# Reshaping a minibinder against RecX

The starting design was an 85-residue helical minibinder, modelled with its second, third and fourth helices against the regulatory protein RecX from Bacteroidota.

Target sequence: MEYKQLLAKCMDLCSRREYCQSDIDQKLRIWEVPQATIAKILKVLSEEKFIDHTRFVRAFVNDKLLFNHWGRIKIRYHLVHHRIEKEIIEEGLDNIDEEKYLQIIKDEIVKKRKATPRGIEFERNQKIARTVISKGFEPELVFKLLKSEQENKNYY

Starting binder: GMSEKDKKEFEEKLEKIKNGKFDPNDEESLDDLATAMYLLFFGDDDDEDEEVDKEEGVEGIKELFKEDKEILKLDKKFLKFLEDE

This is the structural model for those sequences.
């Protein structure tokens, strides 16, 4: 595939959704494109704003948090794997609406409690906490919200 | 969720980290911790939108540990909350 055809294909991909440099690099390597050509394409895509890591992080964080219910810890690991700059990752995570974030943890707790067989309450709570924490949510927040759920239950 | 094979390997790594003398300067210790984190965050087939090669993923996490010792400490502490009793 010629350079101009490859560049046009990458620009078309980037017009349909956000990609980071590592995404496009991986696709071009799978297509067996020489490294010198990959570097040239990535430079053009970045200079012309088809790739923008701040936009990528915003889209990635929103997608994974809202639709997959990934916690910040899991999202951070995936962004590191995408080779996103540390400062851009932390800014994107810091921009999460904290009230929305906590509500997602609450929703996951309720969902897992409904799916957990009846039994000793302590053991059920530990299993729920482990499951929610395993999605990348901070343990302190999960336990705090799990305790808050129990207190609200007791008011009725 | 994790496959049964990956879940078994994850639990084995947690047990090694719990019972062994974890040494942040020992390559096997770093590999065990990085493998556990990889399996946890990259091994869930139900939630994954993209493939992450295991060897590449584990090596990337080990590089992160070498660049930032605080992340290594936080991950070790984080994994204690996921130990089965």
């Amino acid at each position: 595939m010629e350079y101009k055809q490859l560049l046009a294909k990458c620009m078309d991909l980037c017009s349909r959704r956000e990609y980071c440099q590592s995404d496009i690099d991986q696709k071009l390597r799978i297509w067996e494109v020489p490294q010198a050509t990959i570097a040239k394409i990535l430079k053009v895509l970045s200079e012309e704003k088809f790739i923008d890591h701040t936009r990528f992080v915003r889209a990635f964080v929103n997608d994974k948090l809202l639709f997959n219910h990934w916690g910040r810890i899991k999202i951070r690991y995936h962004l590191v794997h995408h080779r996103i700059e540390k400062e851009i990752i932390e800014e994107g995570l810091d921009n999460i609406d904290e009230e929305k974030y906590l509500q997602i943890i609450k929703d996951e707790i309720v969902k897992k409690r409904k799916a957990t067989p009846r039994g000793i309450e302590f053991e059920r709570n530990q299993k729920i906490a482990r499951t929610v924490i395993s999605k990348g949510f901070e343990p302190e927040l999960v336990f705090k919200l799990l305790k808050s759920e129990q207190e609200n239950k007791n008011y009725y | 969720g994790m496959s049964e094979k990956d879940k078994k390997e994850f639990e084995e790594k947690l047990e090694k980290i719990k019972n062994g003398k974890f040494d942040p300067n020992d390559e096997e210790s770093l590999d065990d911790l990085a493998t556990a984190m990889y399996l946890l965050f990259f091994g869930d087939d139900d939630d994954e939108d993209e493939e992450v090669d295991k060897e590449e993923g584990v090596e990337g996490i080990k590089e992160l540990f070498k660049e930032d010792k605080e992340i290594l400490k936080l991950d070790k502490k984080f994994l204690k909350f996921l130990e089965d009793e």

All three helices met at RecX Tyr77. The binder's Phe41 lay against the target's Ile73, Lys74, Tyr77 and Gly136, while helix 4 extended over a patch running from RecX Arg130 to Phe143. Every structure and outcome here reflects a computational prediction of the interface, with nothing measured at the bench.

Each variant was made from the best design so far, called the parent. Replacements such as F42S always refer to the binder.

## Around RecX His81 and Pro139

The first variant combined F42S, E50S and E83Q. The binder's Phe42 had rested on RecX Tyr77, His78 and His81. In the loops, Glu50 sat near the target's like-charged Asp23, and Glu83 grazed its Arg130. Predicted binding was unchanged, and the parent stayed. Ser42 and Gln83 made no lasting contact and Ser50 only faint ones, so relief of repulsion may have offset lost packing.

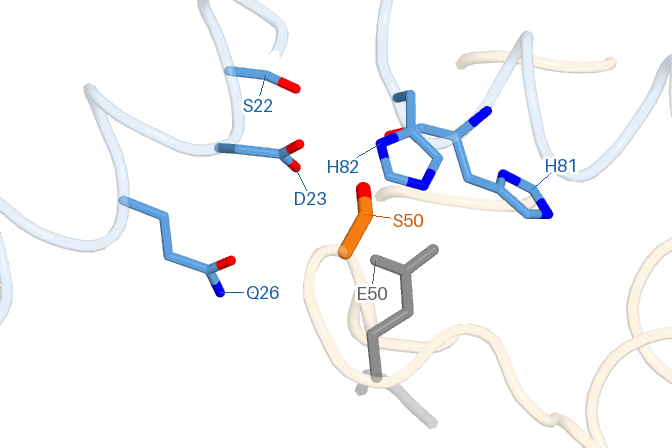
E50S near RecX Asp23, Gln26, His81 and His82, with the old binder laid onto the new pose (old side chain gray, new orange, target blue). The close-ups each come from a single predicted structure, whose polar contacts are dashed; the text goes by what most predictions agree on, which may be fewer bonds.

Next came G60D, at a helix 3 position with no steady contact, and F78M, where a helix 4 ring lay on RecX Ile73, Ile133 and Pro139. Predicted binding improved, and this variant became the parent. Met78 kept the same partners. Asp60 hydrogen-bonded to RecX His81 and formed a salt bridge with its Arg83, as did the binder's Glu56. These polar links probably explain the gain, although neither replacement was tested alone.

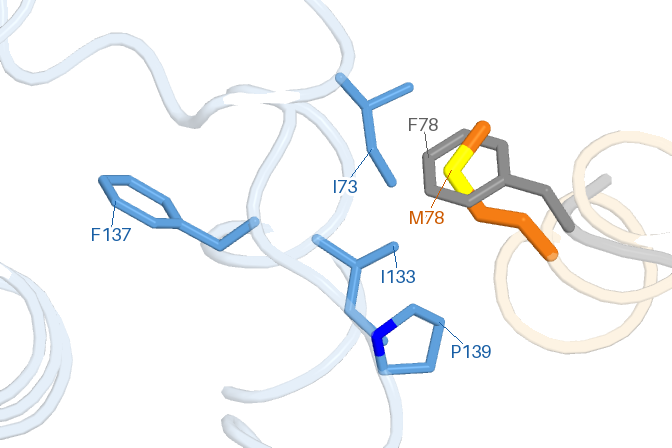
F78M among RecX Ile73, Ile133, Phe137 and Pro139.

M37I changed a helix 2 residue lying on RecX Tyr77, while D60Q removed the new acid and M78F restored the ring. The result was level with the parent in silico and was not kept. Ile37 and Phe78 met the same partners as before. Gln60 retained the hydrogen bond without the salt bridge, a loss perhaps balanced by a new bridge from binder Asp49 to RecX Lys64.

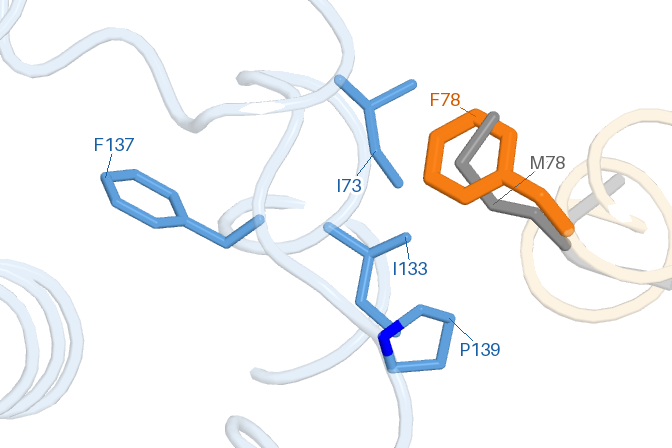
M78F beside RecX Ile73, Ile133, Phe137 and Pro139.

Helix 4 then received I71L and F81E. Ile71 had brushed RecX Arg76 and Tyr77, and Phe81 had covered the target's Ile133, Pro139 and Phe143. Predicted binding was weaker. Leu71 remained peripheral, and Glu81 reached only Phe143. A carboxylate is costly to pull out of water, and this nonpolar patch probably offered little in return.

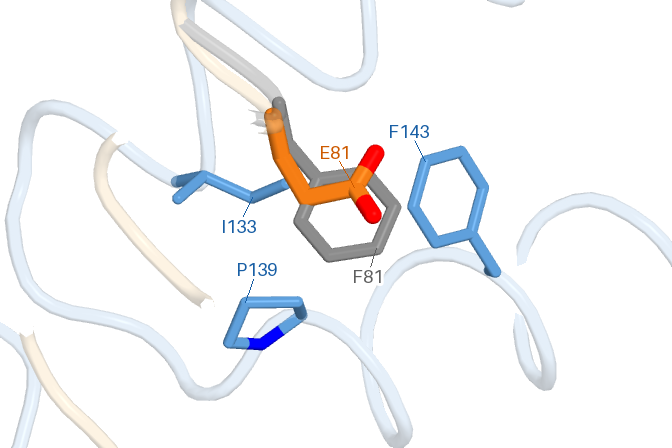
F81E facing RecX Ile133, Pro139 and Phe143.

F42Q, E50F and D60H came together. Phe42 and Asp60 both touched RecX His81. In this parent, Glu50 lay against the target's Phe60, paired with its Lys64 and hydrogen-bonded to its His82. The variant underperformed badly in silico. The binder shifted: Gln42 disengaged, Phe50 settled on RecX His81 and His82, and His60 leaned on Arg83 without a salt bridge. Since serine had been tolerated at position 42, losing both acids may have mattered more than losing that ring.

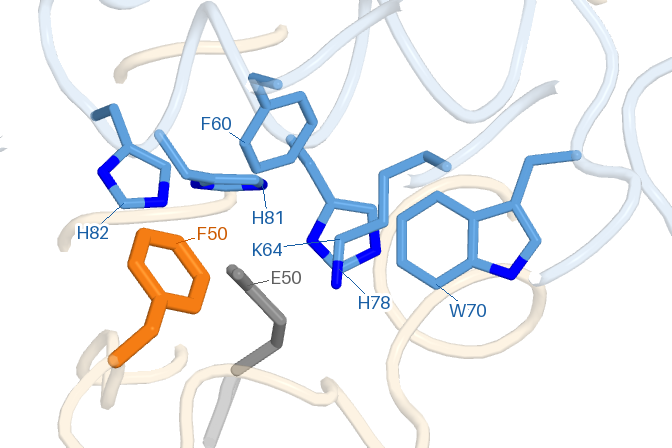
E50F with RecX Phe60, Lys64, His81 and His82.

D47N altered a loop residue skimming RecX Trp70 and Lys74, while M78Q and F81H replaced both side chains on the target's Pro139. Predicted binding fell sharply. The binder could not be placed reliably, leaving no new contacts to interpret. Making two neighbors on a hydrophobic helix face polar is a plausible cause.

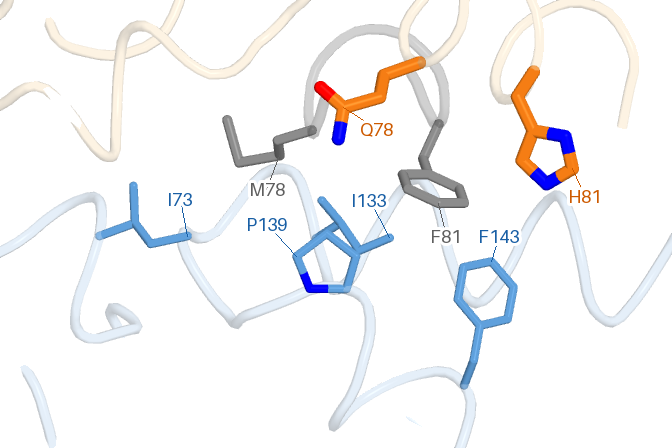
F81H and M78Q laid onto the earlier design's pose, near RecX Ile73, Ile133, Pro139 and Phe143.

M37G and F81A trimmed the methionine on RecX Tyr77 and the ring over its Pro139 patch. Predicted binding held steady, and the parent was retained. Gly37 hardly reached Tyr77, while Ala81 still met Pro139. Apparently neither position needed bulk, which suggests that glutamate's charge had been more troublesome at position 81 than the missing ring.

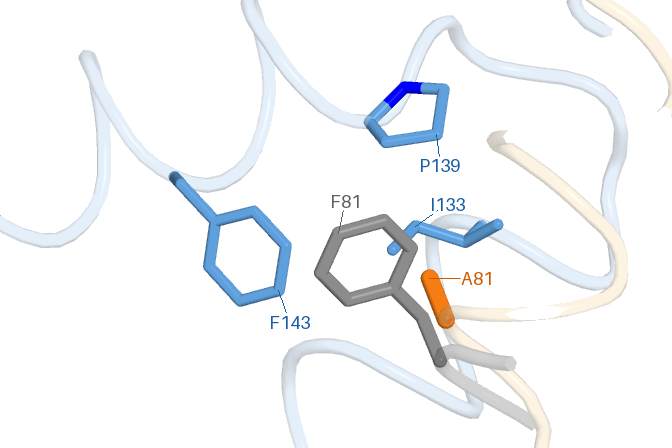
F81A opposite RecX Ile133, Pro139 and Phe143.

## RecX Tyr77 and its flanks

L64V shortened a helix 3 residue on RecX Tyr77 and Val80, and I71Q changed one at the fringe of the target's Arg76. The pair made no real difference to predicted binding and was dropped. Val64 kept both partners and Gln71 hydrogen-bonded to Arg76, but the binder's Met37 left Tyr77 and its Glu50 lost a hydrogen bond, possibly cancelling any benefit.

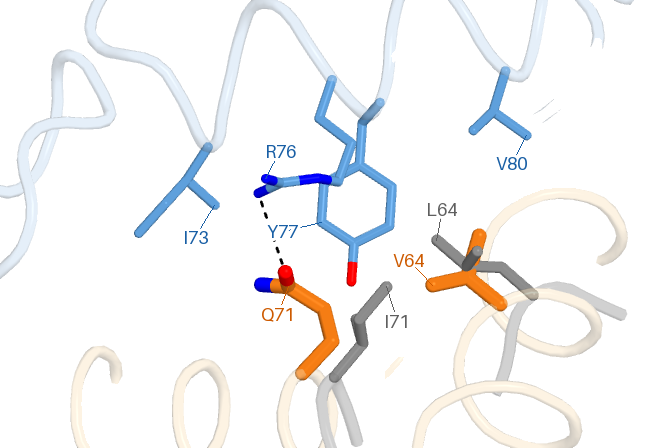
L64V and I71Q alongside RecX Ile73, Arg76, Tyr77 and Val80.

Another variant carried L40F, E50R and F65M. Leu40 in helix 2 had touched RecX Ser134, Glu50 had paired with RecX Lys64, and Phe65 in helix 3 had just reached RecX Tyr77. Predicted binding was much weaker. Phe40 stayed on Ser134, Met65 had no stable partner, and Arg50 bridged to the target's Asp23 instead. The binder's Met37 and Asp75 also lost their packing against Tyr77. Either the charge reversal or the extra bulk at position 40 could have disturbed the fit.

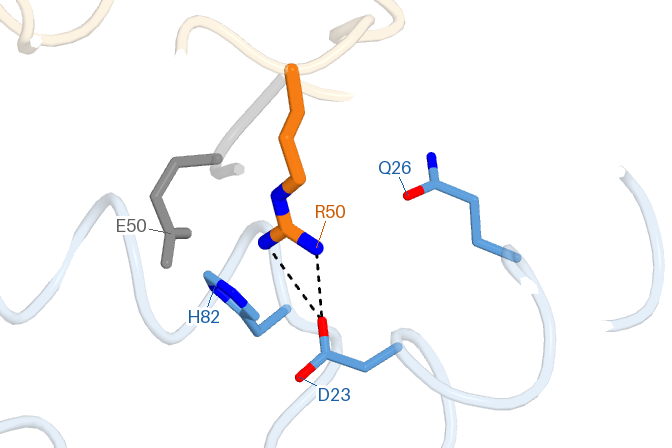
E50R near RecX Asp23, Gln26 and His82, with the old binder superimposed on the new pose.

D31E, M37I and F81L followed. Asp31 in helix 2 had no regular partner, Met37 lay on RecX Tyr77, and Phe81 spanned the target's Ile133, Pro139 and Phe143. This combination outperformed the parent in silico and took its place. Glu31 stayed free, Ile37 held Tyr77, and Leu81 kept only Pro139. Elsewhere, binder Asp49 paired with RecX Lys64 and binder Phe65 closed onto Tyr77. Subtly better seating may be responsible, but no single replacement can take the credit.

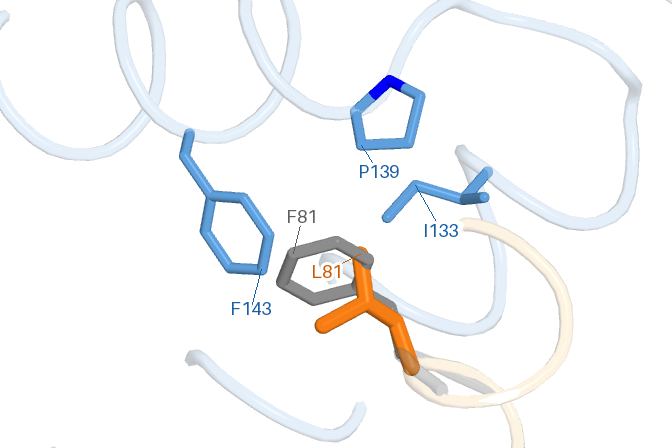
F81L next to RecX Ile133, Pro139 and Phe143.

## The surface near RecX Arg130

I61M changed a helix 3 contact with RecX Tyr77, and L82H replaced a helix 4 leucine nestled against the target's Arg130, Ile133 and Ser134. Predicted binding was greatly reduced. Met61 still reached Tyr77, whereas His82 only grazed Arg130 and Ser134. The flat, polar ring probably could not fill the space as leucine had.

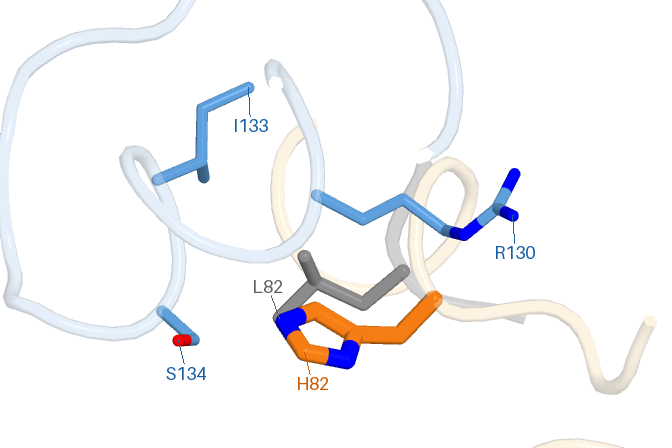
L82H with RecX Arg130, Ile133 and Ser134.

D49G and E83A removed two loop acids, the first paired with RecX Lys64 and the second in glancing contact with RecX Arg130. With predicted binding essentially unchanged, the parent stood. Gly49 gave up the salt bridge and Ala83 remained marginal, while the backbone of binder Leu82 gained a hydrogen bond to Arg130. Charge pairs on flexible loops often contribute little, as may have been true here.

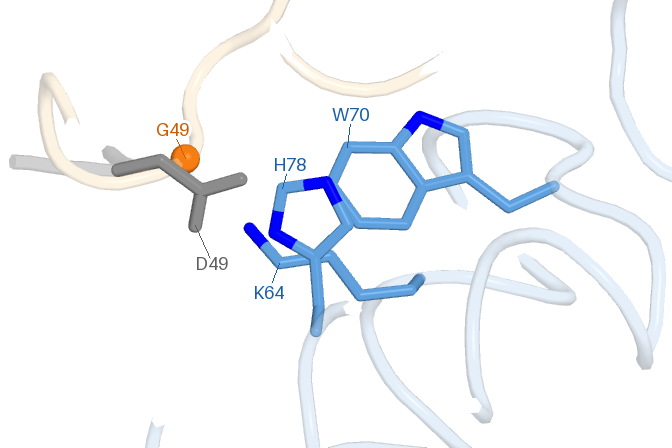
D49G near RecX Lys64, Trp70 and His78.

At the binder's C-terminal end, L81I, L82E and E85G replaced the leucine on RecX Pro139, the leucine on its Arg130, Ile133 and Ser134, and a glutamate brushing Arg130. A large drop in predicted binding followed. Ile81 touched both Pro139 and RecX Phe143, and Gly85 made only slight contacts. Glu82 retained just Arg130, with no salt bridge despite the opposite charge. Lost nonpolar packing at position 82 was again the likeliest cause.

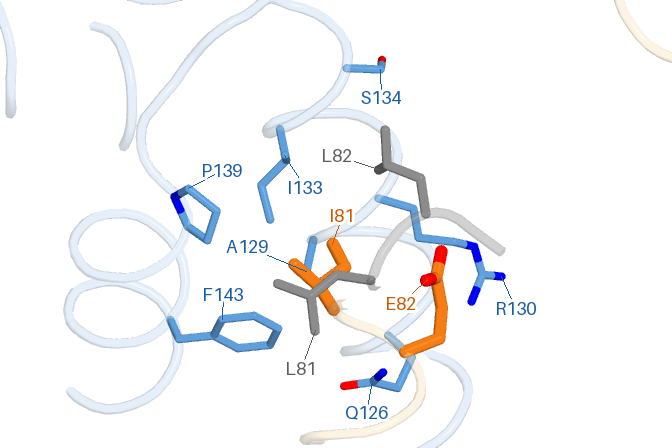
L81I and L82E against RecX Arg130, Ile133, Ser134, Pro139 and Phe143.

## From RecX Ile73 to Arg83

E56H and D60H exchanged both helix 3 acids that engaged RecX His81 and Arg83. In silico, the variant underperformed by a wide margin. His56 lost steady contact, and His60 only skirted the target's Val80, His81 and Arg83. Mostly neutral histidines presumably could not stand in for carboxylates beside an arginine.

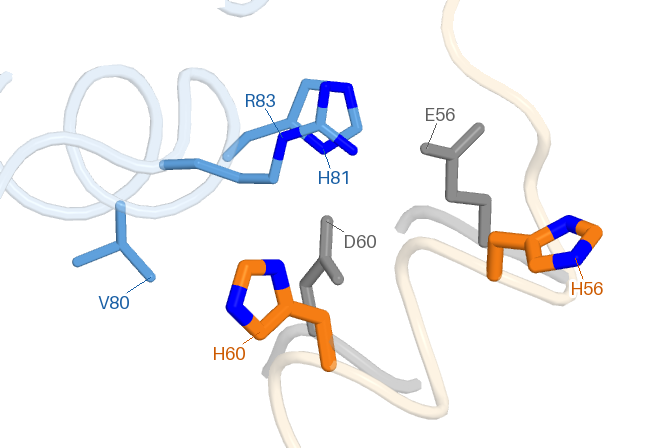
D60H and E56H by RecX Val80, His81 and Arg83.

L40F, F41Y and L82G altered the two leucines on RecX Ser134 and the ring lying among its Ile73, Lys74, Tyr77 and Gly136. Predicted binding came out far weaker. Tyr41 preserved the ring's contacts and Phe40 added RecX Ile133, but Gly82 touched nothing consistently, and binder Glu56 lost its salt bridge. The result fits a need for Leu82, though the helix 2 replacements may have contributed.

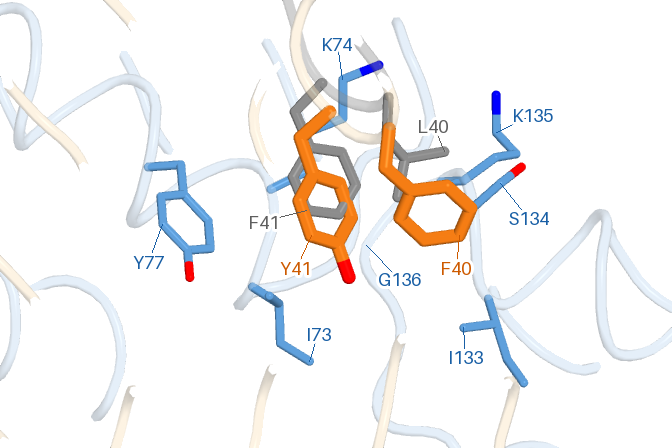
F41Y and L40F among RecX Ile73, Lys74, Tyr77, Ile133, Ser134 and Gly136.

D60H returned with G20N, in a loop without target contact, and F65L, at a ring now resting on RecX Tyr77. Predicted binding was about equal to that of the parent, which stayed. Asn20 remained unengaged and Leu65 scarcely met Tyr77. His60 lacked aspartate's salt bridge but lay against RecX Arg83 and hydrogen-bonded to His81. With Glu56 still present, one acid may have sufficed.

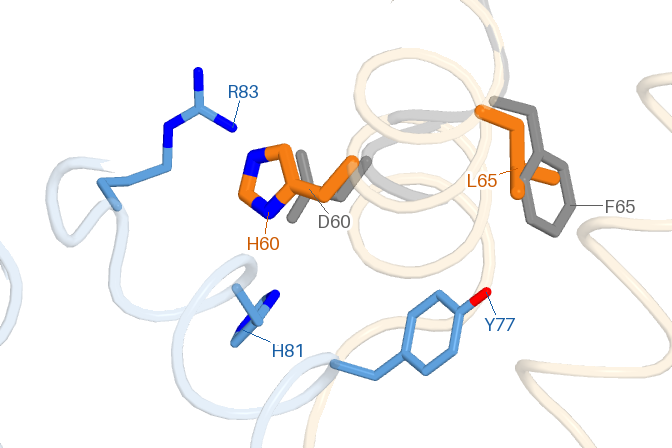
D60H and F65L with RecX Tyr77, His81 and Arg83.

F41L and L64F replaced the binder's ring between RecX Tyr77 and Gly136 and its leucine on RecX Tyr77 and Val80. Together they reduced predicted binding. Leu41 no longer reached Gly136, and its backbone hydrogen bond moved from the target's His78 to Lys74. Phe64 spread onto RecX Arg76 and Lys86, but the pose shifted and salt bridges to RecX Lys64 and Arg83 were lost. Redistributing bulk around Tyr77 may have unseated the binder.

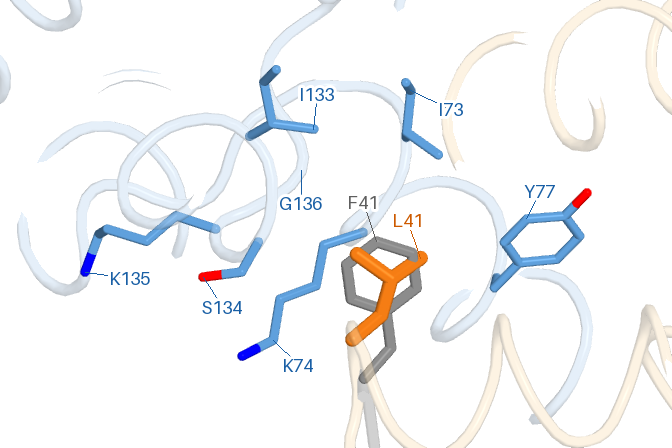
F41L beside RecX Ile73, Lys74, Tyr77 and Gly136.

E15K, G57A and L72A changed positions in helices 1, 3 and 4 that had no persistent contact with the target. Predicted binding stayed much the same, and the replacements were not adopted. Lys15 and Ala72 remained uninvolved. Ala57 and binder Asp60 gained packing against RecX His81, apparently too little to matter.

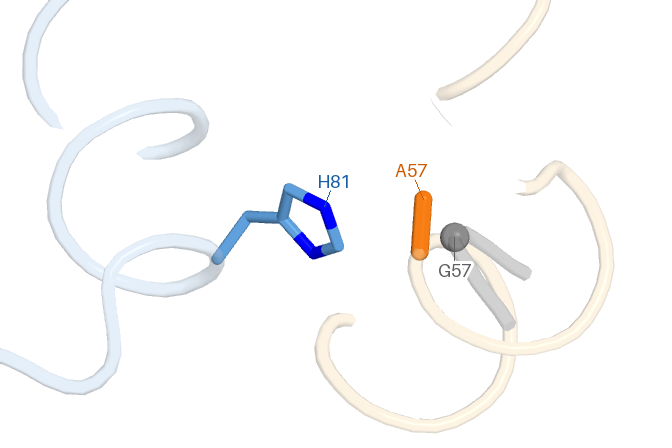
G57A next to RecX His81.

## What RecX wants from a binder

The best design overall carried D31E, M37I, G60D, F78M and F81L. It outperformed the start in silico, and its interface was predicted with confidence.

Final binder: GMSEKDKKEFEEKLEKIKNGKFDPNDEESLEDLATAIYLLFFGDDDDEDEEVDKEEGVEDIKELFKEDKEILKLDKKMLKLLEDE

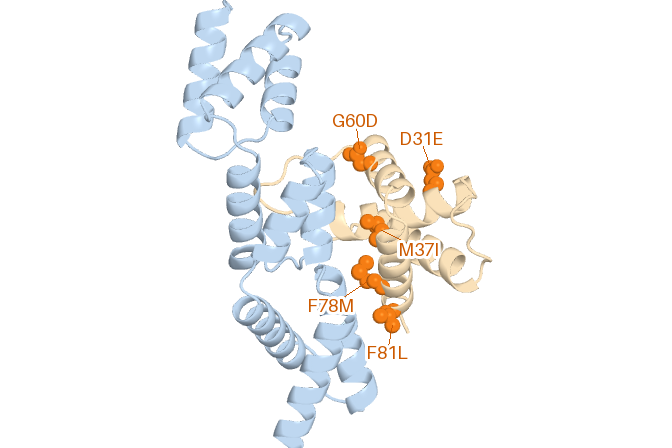
The final complex, with RecX pale blue, the binder pale orange and side chains that differ from the start as orange spheres.

The predictions favored a mostly nonpolar collar around RecX Tyr77, built from the binder's Ile37, Phe41, Phe42, Ile61, Leu64 and Phe65, with a hydrogen bond from Asp75. Positions 37, 42, 64 and 65 each accepted a smaller residue in some variant. Phenylalanine remained the safest choice at 41, as did leucine at 40.

On helix 4, they favored leucine at 82 against RecX Arg130, Ile133 and Ser134. Every variant that replaced it fared far worse, though always with other replacements present. Binder position 78 took methionine or phenylalanine, and position 81 seemed to need a nonpolar side chain more than a large one.

At the edge, the predictions favored acids at binder positions 56 and 60, with at least one facing RecX Arg83. They argued against removing both, against polar residues at 78, 81 or 82, and more tentatively against bulky aromatic or positive residues at 50.